Interviewer: The target is a bacterial N-acetylglucosaminylphosphatidylinositol deacetylase: MKQRVLVVAPHPDDETLGCGGTLLKHKTRGDDIFCLFITNVFVCDGYSEETVACRQSEIETVVKTYGIEKTLKLDLPASKLDTVALVNLVGSIREIFMAVKPSVVYIPGRNDIHSDHTITFAASVSALKSFRCPFVRRVLMYETISETEFAPPLSCSGFTPNSFSDISEYLEQKIAIMKIYNNELCEHPFPRSVNNIRALATFRGATAGVTYAESFMLLRETW

The starting design is an 89-residue minibinder: GKTAEEIIEEVKGMSSEEVIEEMLKYLEEEYEIPSELASLIKDFLKDNKGKTAAEIFLTALNQFLDLPDDEWADVVLGVDLVMVALAKQ

Predicted structure:
């Protein structure tokens, strides 16, 4: 049965870092893919005109590559979600969920060094209360290189994956898509490197008994 | 149901304690926050009296990490909304 899949990305690139191989797998299976970008970069927030224009072009190319049905944007200011009343963010996300009616939702990690991720997680979980979104059957939390692993090492707050997506056939395509986002990758030993993307996929793959995997925390499933 | 803007307007002129009580009642009714979590938010705000809104929000993000994800999200939402309402007095 064709699934309606929504990934919630605090920033453009999070959808690929956390879910790129899995999104390609959904595409191959004929699922409808939706991506909600929470933030963007704007000149009024101190980004150069070149950065803003490049980011727009990059998003369009990435969306096309995944075959995304509809690009959804809240266009809130990057690194400033703490300045937005959380109830307003919850309402905006809920309107998107009600319009898309996804059966599978991917959301960013709760315990992440980036406050935009944490705030997006809080808003997404609130928007997903079962009474309001009964069509959502699976909710998965994804990890992102350079953010999830730098969170404070609290035992109850760590990323402890329990769901693994075999992306062995898709890892090279995931890497190619990440390269579309200009200046998001740097050479090892920077955390966001091609080497580290492969290393994480290899590590999660070994846990799952496959060559490469993306891992998730399954937060809720109704089946 | 009432919007957050509507309830914030209704509580204008109330004492801080009355604002907290009314906003928590709204959260229980509109956002289905369990009464146990509403009590937790109330106690948390009492324990953090005198801090700025930003300090209180950051403290809430980090203090309740041992809660299940949905309960943590309820507490964070509740703290944020109550602090917004108090700031608009």
């Amino acid at each position: 049965m064709k699934q309606r899949v929504l990934v919630v990305a605090p920033h453009p690139d999070d959808e690929t870092l956390g879910c790129g191989g899995t999104l390609l797998k959904h595409k191959t299976r004929g699922d409808d893919i939706f991506c909600l970008f929470i933030t963007n970069v704007f000149v009024c927030d101190g980004y150069s005109e070149e950065t803003v224009a490049c980011r727009q072009s990059e998003i369009e190319t990435v969306v096309k590559t995944y075959g995304i049905e509809k690009t959804l944007k809240l266009d809130l200011p990057a690194s400033k979600l703490d300045t937005v009343a959380l109830v307003n963010l919850v309402g905006s996300i809920r309107e998107i969920f009600m319009a898309v009616k996804p059966s599978v939702v991917y959301i960013p990690g709760r315990n992440d060094i980036h406050s935009d991720h944490t705030i997006t997680f809080a808003a997404s979980v609130s928007a997903l209360k079962s009474f309001r979104c009964p069509f959502v059957r699976r909710v998965l939390m994804y990890e992102t290189i350079s953010e999830t692993e730098f969170a404070p090492p609290l035992s109850c707050s760590g990323f402890t994956p329990n769901s693994f997506s075999d992306i062995s056939e898709y890892l090279e395509q995931k890497i190619a898509i990440m390269k579309i986002y200009n200046n998001e990758l740097c050479e090892h030993p920077f955390p966001r490197s091609v080497n580290n993307i492969r290393a994480l996929a290899t590590f999660r793959g070994a846990t799952a008994g496959v060559t490469y995997a993306e891992s998730f925390m399954l937060l809720r499933e109704t089946w | 149901g009432k919007t957050a803007e509507e309830i914030i307007e209704e509580v204008k002129g109330m004492s801080s304690e009355e604002v907290i009580e009314e906003m928590l009642k709204y959260l229980e009714e509109e956002y289905e926050i369990p009464s146990e979590l509403a009590s937790l938010i109330k106690d948390f705000l009492k324990d953090n009296k005198g801090k700025t809104a930003a300090e209180i929000f950051l403290t809430a993000l980090n203090q309740f990490l041992d809660l299940p994800d949905d309960e943590w999200a309820d507490v964070v939402l509740g703290v944020d909304l109550v602090m917004v309402a108090l700031a608009k007095q």

Where do they meet?

Designer: Binder helix 5 lies against a largely hydrophobic target surface that includes L86, V87, F121, A122 and V125, with the positively charged R110, K129 and R132 nearby. Binder helices 2 and 4 and the loop before helix 5 also make contact. All structures and outcomes here are computed, not measured.

Interviewer: Each step mutates the best design so far, the parent. What does D69V in helix 5 do?

Designer: It ranks far better and becomes the parent. D69 forms a salt bridge with target R110 and rests on F121. Valine keeps F121 and adds V125, while the bridge disappears, as do backbone hydrogen bonds from binder L65 and L67 to R110. This patch probably suits a nonpolar side chain better than a charge that must shed water.

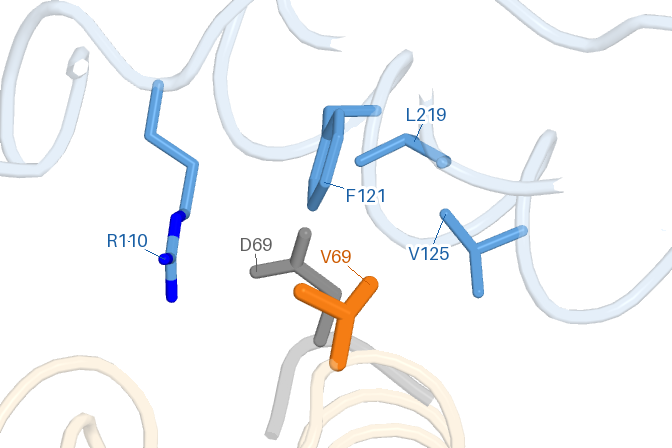
D69V with target R110, F121 and V125, showing the old side chain in gray, the new in orange and target residues in blue. Here and below, any dashes link polar atoms that lie close in one sampled model; the description keeps to bonds found in a majority of the models.

Interviewer: And V84L, further along that helix?

Designer: Predicted affinity increases, so the mutation is kept. Both side chains only graze target A85, so the contacts don't explain the gain. Leucine's greater preference for helices may contribute.

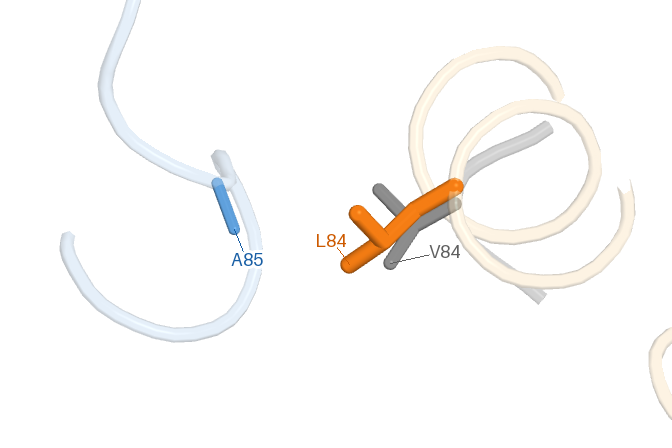
V84L beside target A85.

Interviewer: What about W72Q, also in helix 5?

Designer: It is predicted to destabilize the complex greatly, and the parent stays. Tryptophan spreads across target R110, T118, F121 and A122, whereas the glutamine variant cannot be placed reliably. A smaller, polar side chain presumably cannot replace that broad ring.

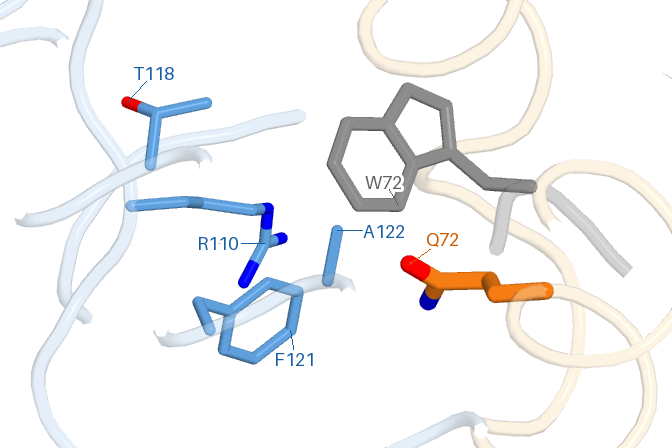
W72Q with target R110, T118, F121 and A122.

Interviewer: And A73Y next door?

Designer: That ranks far worse and is dropped. Alanine sits against target V125, and with tyrosine the binder's position becomes uncertain. I infer that the helix lies too close to the target here to admit a ring.

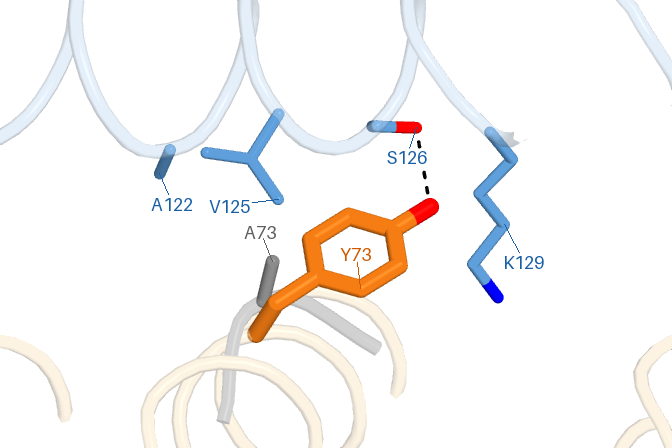
A73Y with target A122, V125, S126 and K129.

Interviewer: How does D80S in the same helix fare?

Designer: Predicted binding is much weaker, so aspartate stays. Serine still touches target L86 but loses the hydrogen bond to its backbone. Elsewhere, binder helix 4 gains contacts with target I113 and H114, while binder Y31, E32 and F57 lose theirs with V87, R132 and I119, respectively. The hydrogen bond may help set the whole binder's orientation.

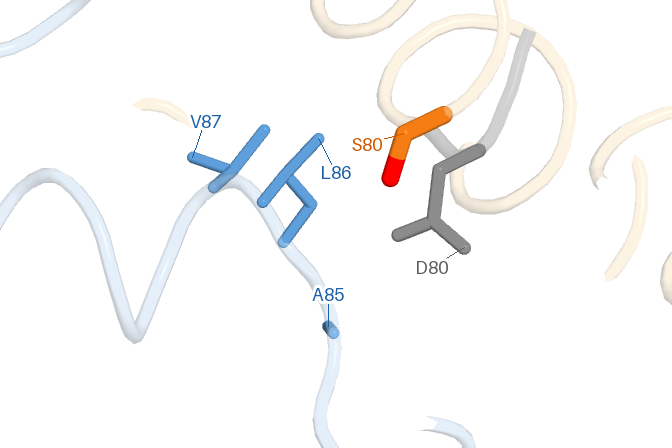
D80S with target A85, L86 and V87.

Interviewer: What happens with L77N, a turn earlier?

Designer: It ranks far worse and is discarded. Leucine nestles against target L86 and V87, and with asparagine no dependable arrangement emerges. Burying a polar amide against those nonpolar side chains is probably costly.

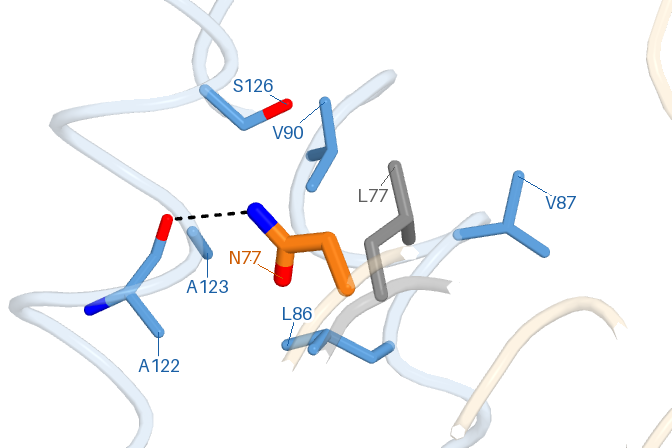
L77N with target L86, V87, V90 and A122.

Interviewer: And D66Y, in the loop before helix 5?

Designer: Predicted affinity decreases, and the parent stands. Aspartate lies against target C156, which tyrosine only brushes, and binder F57 loses contact with target I119. The ring may fit this loop poorly.

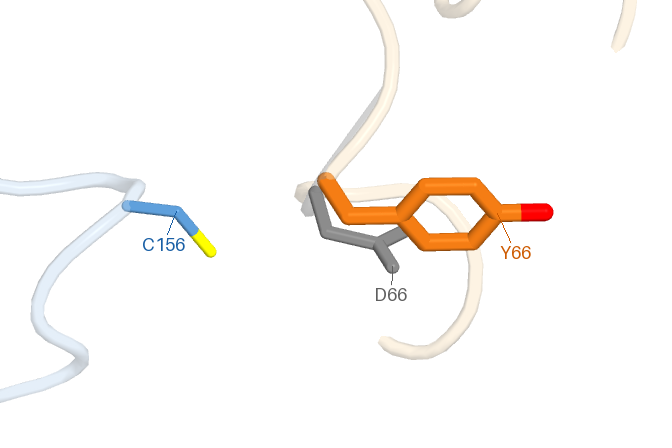
D66Y beside target C156.

Interviewer: What does E10L in helix 1 do?

Designer: It is predicted to stabilize the complex and joins the parent. Neither residue has a lasting target contact, so the effect looks indirect. Binder A4 trades contact with target V87 for a backbone hydrogen bond to N88, and binder E30 gains salt bridges to R94 and R132. Meanwhile, binder Y31 leaves V87 and E32 loses its bridge to R132. Leucine may alter how the binder's helices settle together.

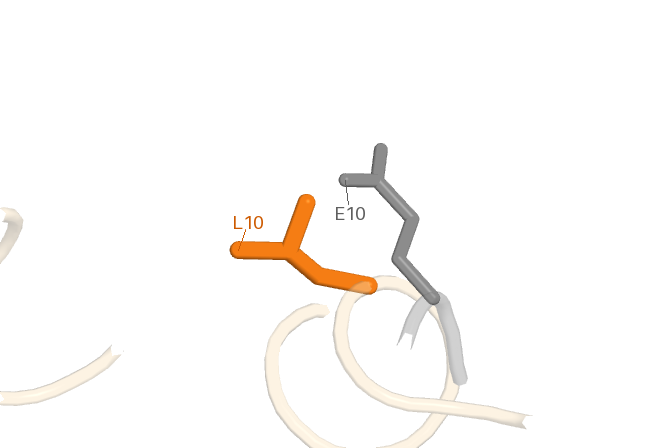
E10L, with no target residue near enough to draw.

Interviewer: What about Y31N in helix 2?

Designer: It ranks far worse and is not kept. Y31 makes a backbone hydrogen bond to target K129, and the asparagine variant has no trustworthy placement. Any residue supplies a backbone, so the side chain presumably matters too.

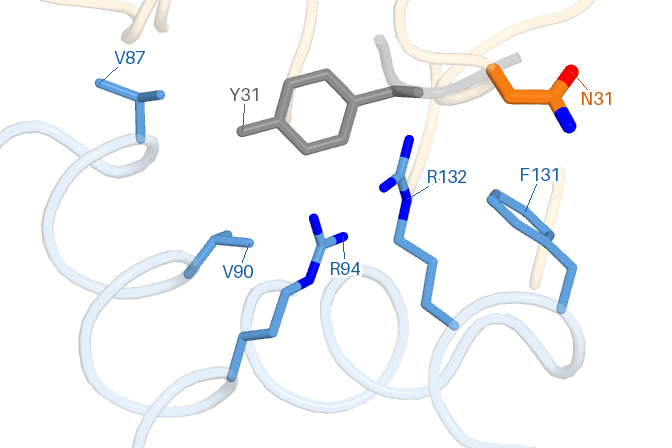
Y31N laid onto the parent's pose, with target V87, V90, R94, F131 and R132.

Interviewer: And methionine there, Y31M?

Designer: Predicted affinity decreases sharply, so tyrosine remains. The hydrogen bond to target K129 gives way to a glancing touch. Binder E30 also loses its salt bridges to R94 and R132 and its backbone hydrogen bond to R132. Hydrophobicity alone seems insufficient to hold this segment in place.

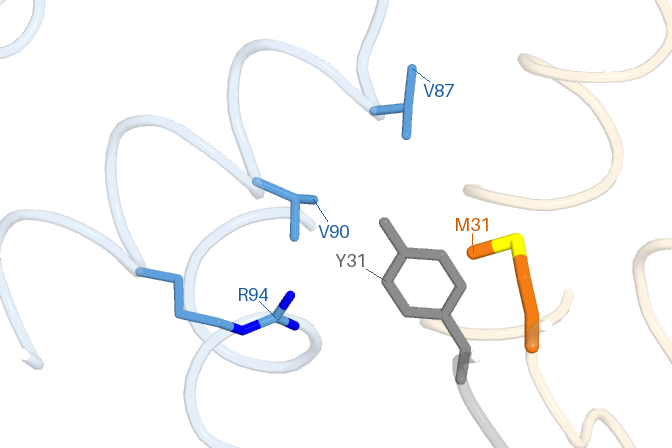
Y31M with target V87, V90 and R94.

Interviewer: How does L65K, in the loop before helix 5, compare?

Designer: It ranks about the same, leaving the parent in place. Leucine touches target R110 and makes a backbone hydrogen bond to S157, while lysine simply rests against S157. Those particular interactions appear dispensable.

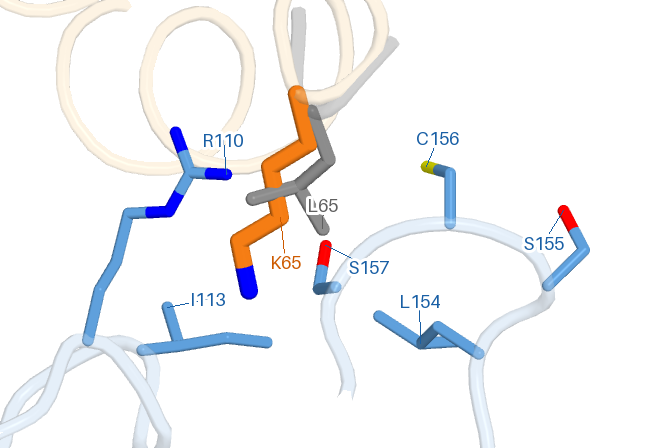
L65K with target R110, L154, C156 and S157.

Interviewer: And L58S in helix 4?

Designer: Predicted binding is essentially unchanged, and the mutation is not adopted. Serine gives up leucine's contact with target H114, and binder E30 loses its bridge to R94. Neither interaction seems essential.

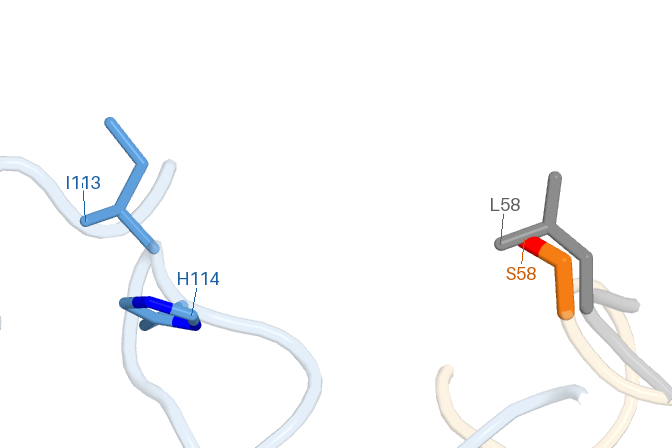
L58S with target I113 and H114.

Interviewer: Back in helix 2, what does Y31K do?

Designer: It is predicted to destabilize the complex severely and is dropped. Lysine only skims target K129, without the backbone hydrogen bond, and binder E30 loses its bridges to R94 and R132. As with asparagine and methionine, the missing ring is a plausible cause, perhaps compounded by a positive charge near target arginines.

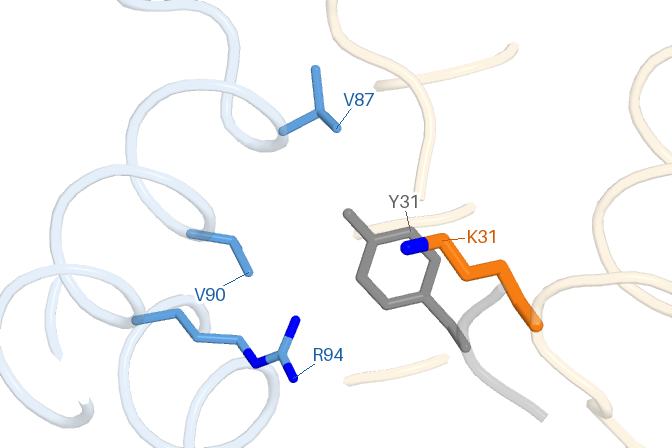
Y31K with target V87, V90 and R94.

Interviewer: What about L61N in helix 4?

Designer: That step ranks worse, so leucine stays. Leucine lightly touches target H114 and T118, while asparagine settles against I113 instead. The new contact alone doesn't explain the decline.

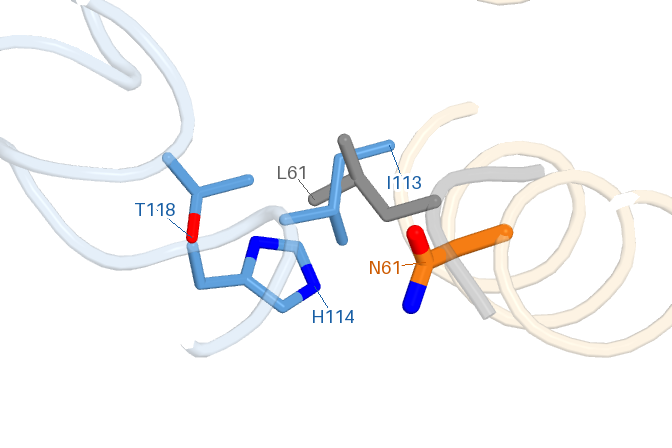
L61N with target I113, H114 and T118.

Interviewer: And Y31F?

Designer: Predicted affinity holds about level, and the parent keeps tyrosine. Phenylalanine preserves the backbone hydrogen bond to target K129 and adds contact with V90. Alongside the other substitutions here, this suggests that the aromatic ring positions the segment and the hydroxyl is optional.

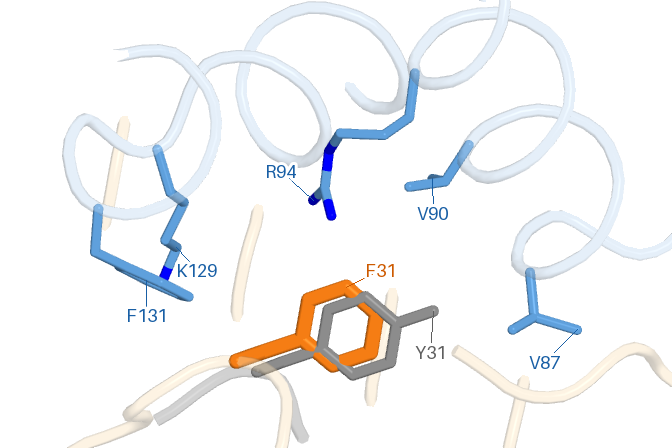
Y31F with target V87, V90, R94, K129 and F131.

Interviewer: How does L61Y fare?

Designer: Predicted binding is weaker, and it is set aside. Tyrosine makes fuller contact with target T118 than leucine does, but binder W72 loses its own contact there. Since asparagine also ranks worse, leucine's size and nonpolar character may suit this space.

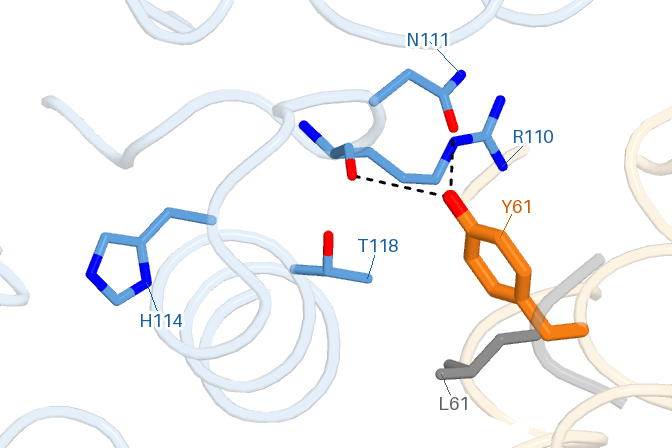
L61Y with target R110, N111, H114 and T118.

Interviewer: And A54T, earlier in helix 4?

Designer: The ranking hardly moves, so the parent is retained. Neither alanine nor threonine steadily touches the target, consistent with a modest change outside the interface.

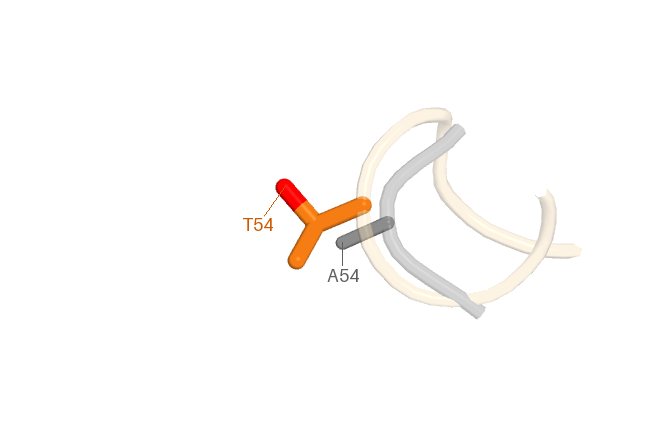
A54T, with no target residue close enough to show.

Interviewer: Which design ranks best overall?

Designer: The one carrying D69V, V84L and E10L, which ranks far better than the start and has a confidently predicted interface: GKTAEEIIELVKGMSSEEVIEEMLKYLEEEYEIPSELASLIKDFLKDNKGKTAAEIFLTALNQFLDLPVDEWADVVLGVDLVMLALAKQ

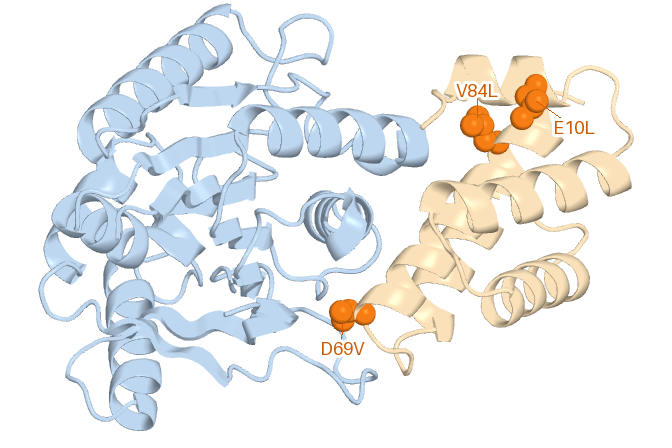
The final complex, with the target pale blue, the binder pale orange and side chains that differ from the start as orange spheres.

Interviewer: What does this target want from a binder?

Designer: The predictions favor a closely fitted, mostly nonpolar face on binder helix 5. That means valine rather than aspartate at 69 against target F121, a broad tryptophan at 72, a small alanine at 73 against V125, and leucine at 77 against L86 and V87. They also favor aspartate at 80 for its hydrogen bond to the target's L86 backbone.

In binder helix 2, they favor an aromatic ring at 31, with E30 beside it engaging target R132. Leucines at binder positions 10 and 84 help despite little or no direct contact, while 54, 58 and 65 tolerate the substitutions tried. They argue against polar replacements at 72 and 77, serine at 80, tyrosine at 66 or 73, asparagine or tyrosine at 61, and losing the ring at 31.